The binder covers a largely helical surface of an HPt domain-containing protein from Bacteroidota. Aliphatic and aromatic side chains make up much of this surface, together with a group of acidic residues and a polar patch of histidine and serine.

Target sequence: MDYKYINTEYLDSVSGGDNEIFIEIVTLFREQVAEFHNEMLSLFTRMDYYNLGLLAHKAKSSVAIMGMNDLAVMLKTFELQAREGNEIEKYESYISRFRNDTEEALKELDDLISNIKKKG

Starting minibinder, 77 residues: SMQKRIAKIFYRKNAKDLIEVAGEEKAAEAIAKLKAKAEEVIAELSEDDDDIEEGVEKILELIAVYNELDKELKAAQ

The binder meets the target through helix 1, helix 3 and the loop preceding helix 3. All structures and effects on binding here are computed predictions, not measurements. Each mutant is made from the best design so far, called the reference, and is compared with it.

## Mutant I9K

Once I9K is made, the binder is predicted to grip the target far more loosely than the reference does. Ile9, in binder helix 1, rests against target Glu24. Lysine could in principle pair with that acid, yet no reliable bound arrangement emerges, suggesting that nonpolar fit matters more here than complementary charge.

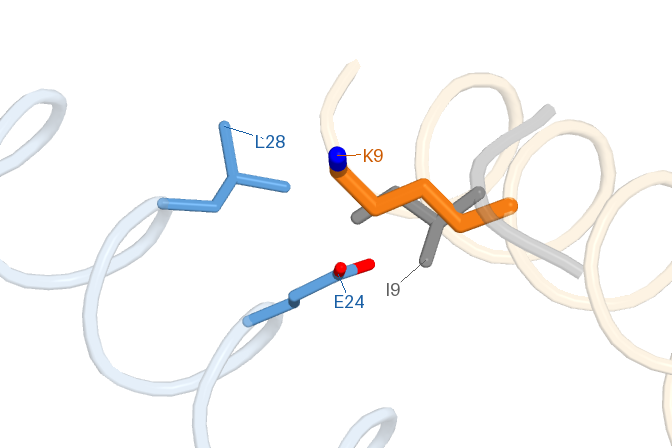
I9K near target Glu24 and Leu28, with the old side chain gray, the new one orange and target residues blue. Here and below, any dashes link polar atoms that lie close in one sampled model; the text goes by what most predictions agree on, which may be fewer bonds.

## Mutant I52L

If I52L is made, predicted binding stays about level. Ile52, in binder helix 3, touches target Tyr10, Ala64 and Ile65, and leucine keeps the last two. Other contacts are both gained and lost, apparently in balance, and the reference is retained.

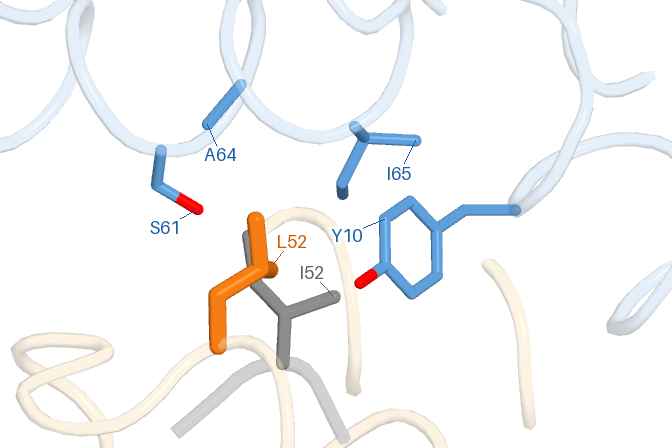
I52L with target Tyr10, Ser61, Ala64 and Ile65.

## Mutant M2T

Following M2T, the complex shows impaired predicted binding. Met2, in binder helix 1, lies among target Leu28, Phe29, Gln32, Ser62 and Ile65. Threonine hydrogen-bonds to Gln32 and Ser62 and still touches Ile65, but no longer reaches Leu28 or Phe29. The polar bonds seem a poor exchange for that hydrophobic packing.

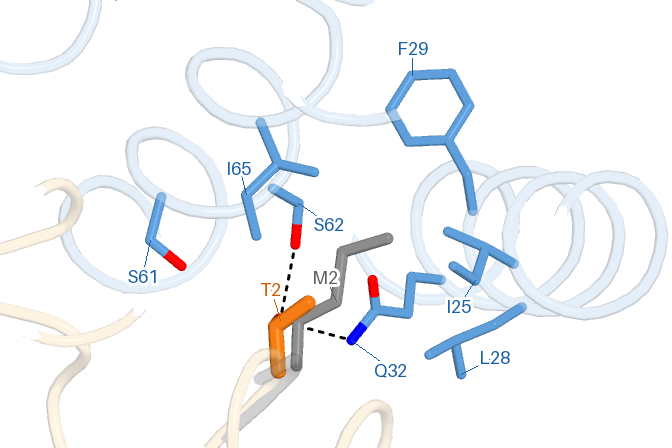
M2T among target Ile25, Leu28, Phe29, Gln32, Ser61, Ser62 and Ile65.

## Mutant D50Y

With D50Y in place, the binder is expected to hold the target more loosely than the reference does. Asp50, in the binder loop, hydrogen-bonds to target His57, whereas tyrosine finds no lasting partner. Binder Asp48 also loses its backbone hydrogen bond to target Ser61, and new contacts along helix 1 apparently fail to compensate.

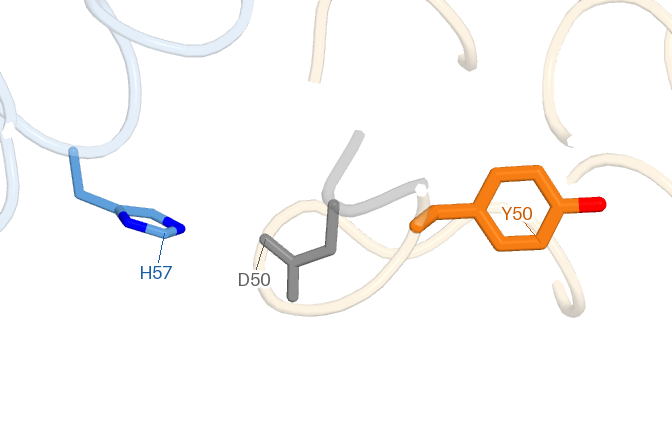
D50Y beside target His57.

## Mutant M2R

If M2R is introduced, predicted binding falls steeply. The complex can no longer be modelled with confidence, so the new contacts are unknown. Arginine has the length that threonine lacks, but its charge is probably unwelcome in the largely hydrophobic site that methionine occupies.

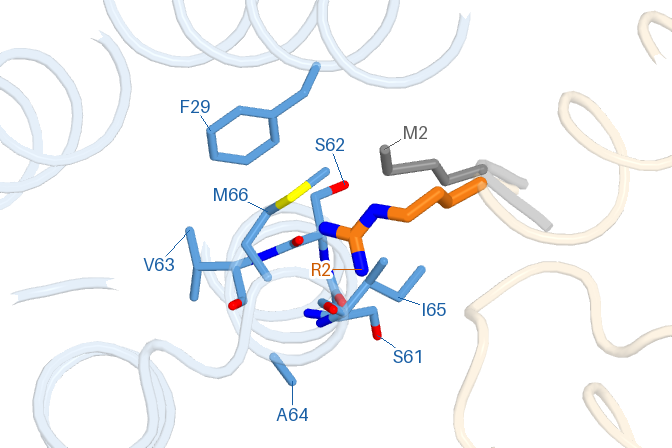
M2R laid onto the reference pose, with target Phe29, Ser61, Ser62, Val63, Ala64, Ile65 and Met66.

## Mutant K13R

Following K13R, computed binding is essentially unchanged. Lys13, in binder helix 1, forms a salt bridge with target Asp18 and lies against Glu20 and Ile21. Arginine preserves these contacts and adds a bridge to Glu20. Either long, positive side chain seems to suit this acidic patch, and lysine stays.

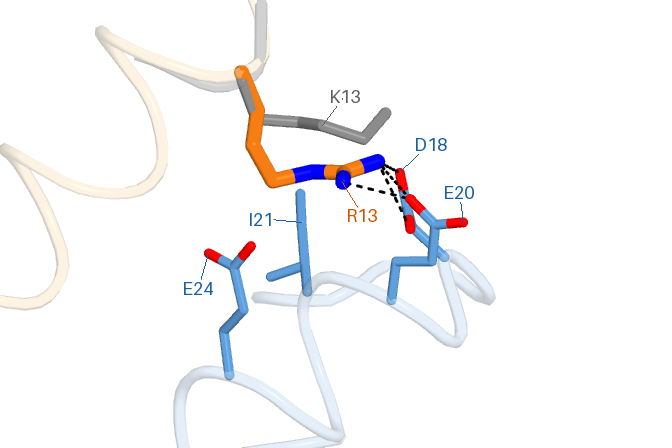
K13R with target Asp18, Glu20, Ile21 and Glu24.

## Mutant I6L

Once I6L is made, the predicted grip is much looser than that of the reference. Ile6, in binder helix 1, contacts target Tyr10 and Ile25, while the leucine mutant has no dependable placement on the target. Since the two residues are similar in size and hydrophobicity, the position of the branch is the likely cause.

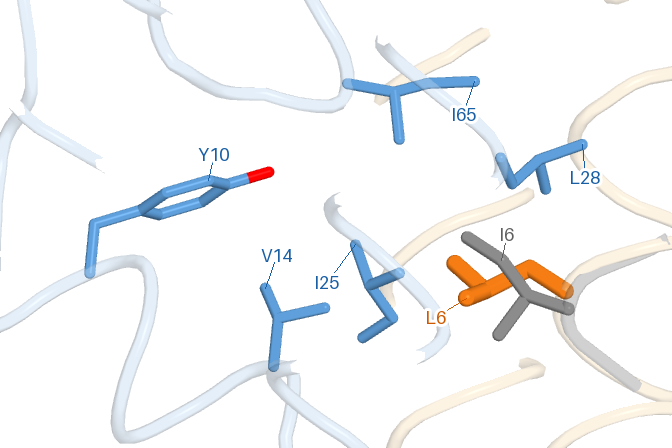
I6L among target Tyr10, Val14, Ile25, Leu28 and Ile65.

## Mutant I9P

If the binder carries I9P, predicted binding drops sharply. The reference sets Ile9 against target Glu24, but how this mutant would dock is uncertain. Proline lacks the backbone amide hydrogen that helices rely on, so it may distort helix 1 as well as remove the fit of isoleucine.

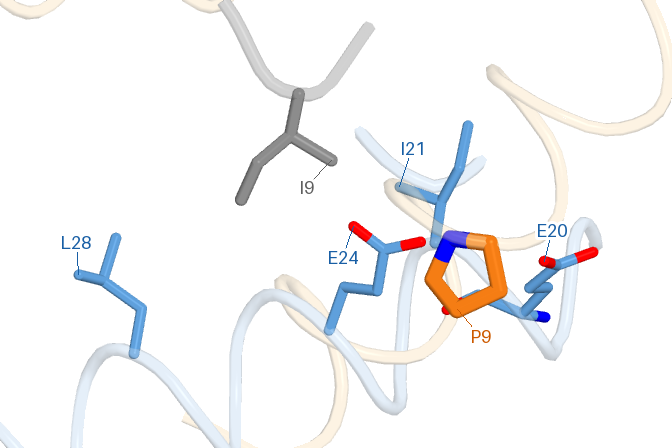
I9P laid onto the reference pose, with target Glu20, Ile21, Glu24 and Leu28.

## Mutant D50K

After D50K, the modelled complex binds less well. Lysine gives up the hydrogen bond to target His57 and makes no stable contact in its place, while helix 1 loses contacts with target Tyr10, Glu20 and Gln32. Together with D50Y, this suggests that the loop needs a short hydrogen-bond acceptor here.

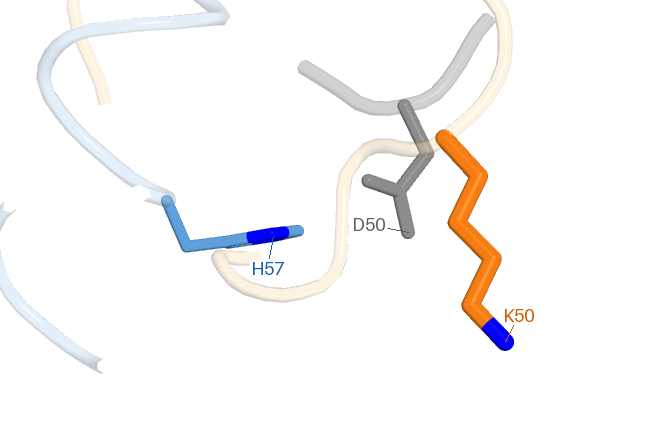
D50K beside target His57.

## Mutant R5K

Once R5K is made, the binder is predicted to grip the target more tightly than the reference does. Both side chains extend from helix 1 to rest on target Leu28, and the only other difference is that binder Met2 loses touch with target Gln32. The contacts do not explain the gain. This mutant becomes the reference.

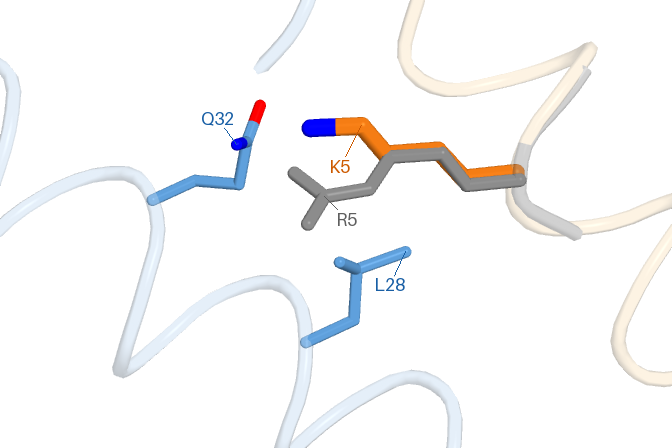
R5K with target Leu28 and Gln32.

## Mutant I9L

If I9L is made, predicted binding goes down. Leucine still lies against target Glu24, and binder Met2 regains target Gln32, so no lost contact accounts for the decline. The penalty is milder than with lysine or proline, consistent with a need for both nonpolar character and the particular shape of isoleucine.

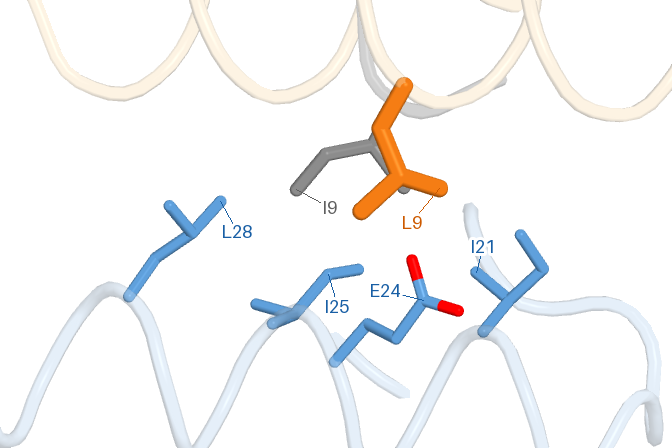
I9L with target Ile21, Glu24, Ile25 and Leu28.

## Mutant I59L

Following I59L, the complex shows much the same predicted binding. Either isomer reaches target Val14 from binder helix 3, and no other contact changes. Branching appears to matter less here than at binder positions 6 and 9. The reference keeps Ile59.

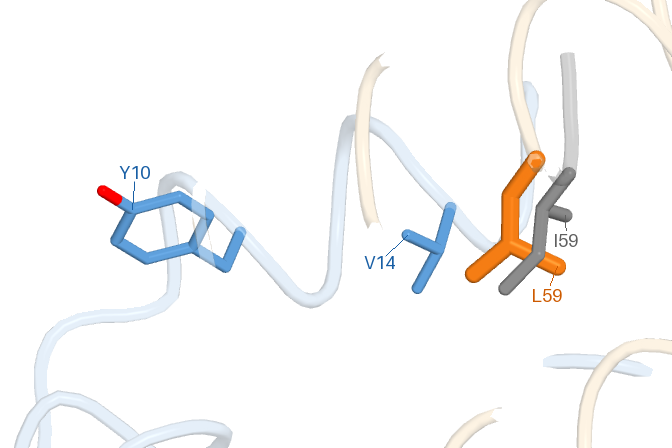
I59L with target Tyr10 and Val14.

## Mutant Q3L

With Q3L in place, the binder is expected to hold the target more tightly than the reference does. Gln3, in binder helix 1, touches and hydrogen-bonds to target Tyr10, whereas leucine leans on target Ile65. That hydrophobic pairing plausibly outweighs the lost bond, although nearby contacts shift too: binder Met2 gains target Gln32, while binder Ile6 and Phe10 leave target Tyr10 and Val14, respectively. Q3L is carried forward alongside R5K.

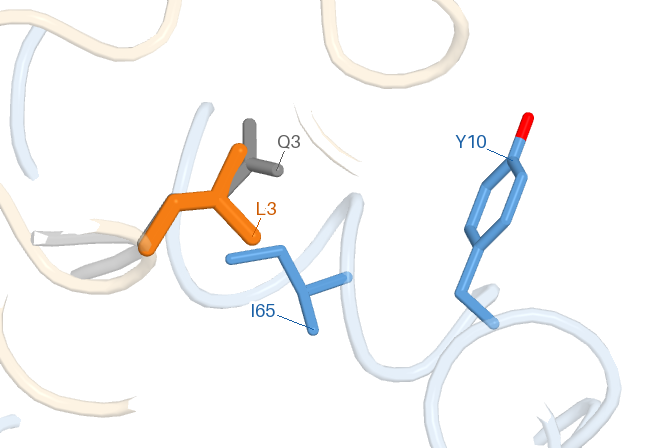
Q3L with target Tyr10 and Ile65.

## Mutant E53A

If E53A is introduced, computed binding hardly moves. Glu53, in binder helix 3, lies against target Tyr10, which the shorter alanine only grazes. This contact seems to contribute little, and the substitution is not retained.

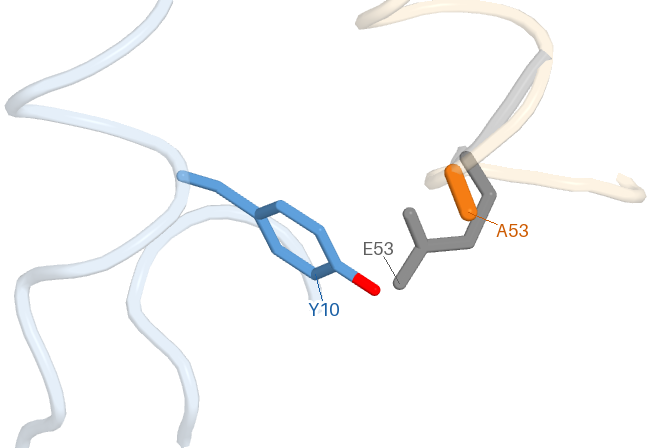
E53A beside target Tyr10.

## Mutant N14K

Following N14K, the complex shows greatly improved predicted binding. Asn14, in binder helix 1, scarcely reaches target Ile21. Lysine lies along target Ile21 and Asp18 and forms a salt bridge with the latter. Binder Lys13 also settles against Asp18, while binder Arg12 loses its bridge to target Glu24. Greater reach, perhaps helped by charge, is a likely source of the gain. The reference is now Q3L+R5K+N14K.

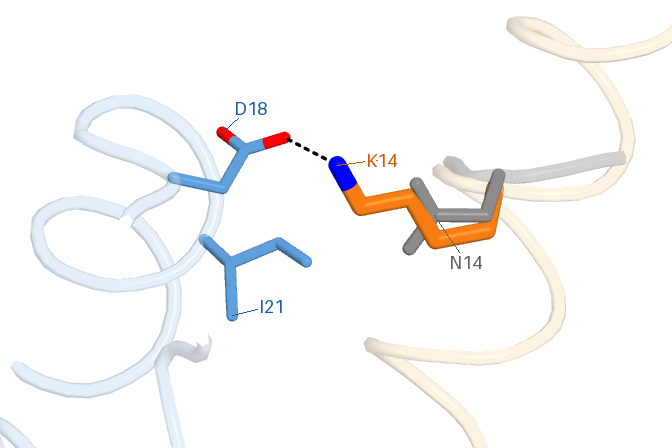
N14K with target Asp18 and Ile21.

## Mutant F10I

Once F10I is made, the binder is predicted to grip about as tightly as the reference does. Phe10, in binder helix 1, touches target Ile21, and isoleucine adds target Val14. This may be offset elsewhere, as binder Lys14 keeps its salt bridge but loses its packing, and binder Ile63 leaves target Gly16. Phe10 stays.

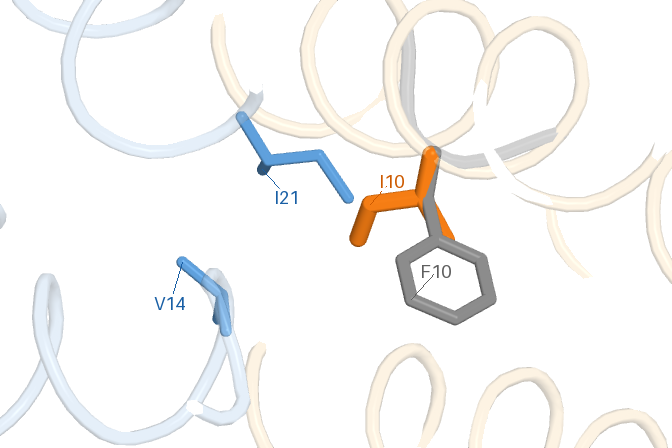
F10I with target Val14 and Ile21.

## Mutant K14Y

If the binder carries K14Y, predicted binding holds roughly steady. Tyrosine keeps the contact with target Ile21 but gives up Asp18, amid gains and losses elsewhere. The salt bridge therefore seems dispensable when a large side chain supplies packing that asparagine cannot. The reference retains Lys14.

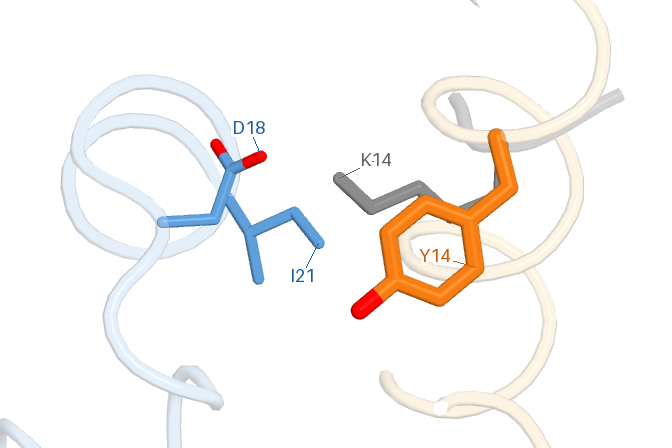
K14Y with target Asp18 and Ile21.

## Mutant F10V

After F10V, modelled binding is about the same. Valine still reaches target Ile21. Binder Lys14 and Ile63 lose the same packing as in F10I, and binder Lys16 gains a salt bridge to target Glu20. An aromatic ring appears unnecessary at position 10, but the reference stands.

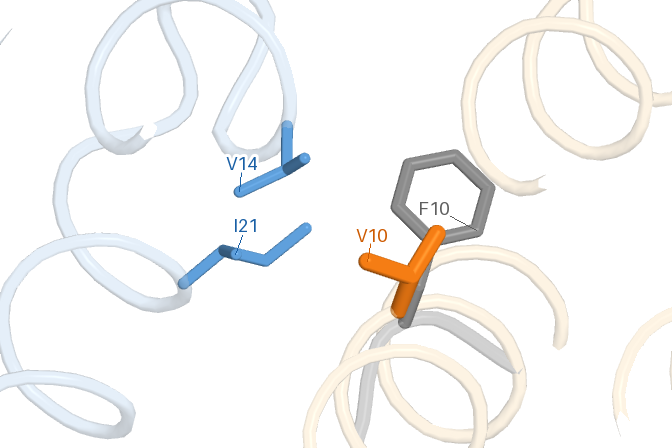
F10V with target Val14 and Ile21.

## What the target asks of a binder

The best design in the series is Q3L+R5K+N14K, which has a confidently modelled interface and is predicted to bind far better than the starting design.

Its sequence: SMLKKIAKIFYRKKAKDLIEVAGEEKAAEAIAKLKAKAEEVIAELSEDDDDIEEGVEKILELIAVYNELDKELKAAQ

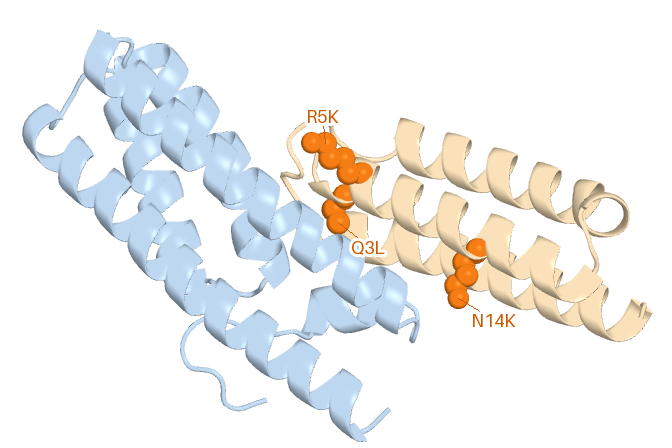
The whole final complex, with the target pale blue, the binder pale orange and the side chains of Q3L+R5K+N14K as orange spheres.

The predictions favor a hydrophobic face on binder helix 1, with Met2 reaching target Leu28 and Phe29, isoleucine specifically at positions 6 and 9, and Leu3 against target Ile65. Lysine is preferred to arginine at binder position 5, for no evident reason. Near target Asp18 and Ile21, they favor lysine or arginine at binder position 13 and a far-reaching side chain, lysine or tyrosine, at 14. In the binder loop, Asp50 is the preferred partner for target His57.

Binder positions 10, 52 and 59 accept the other hydrophobic residues tried, and 53 tolerates alanine. The predictions disfavor a short polar or a charged residue at binder position 2, tyrosine or lysine at 50, lysine or proline at 9, and even the conservative exchange of isoleucine for leucine at 6 or 9.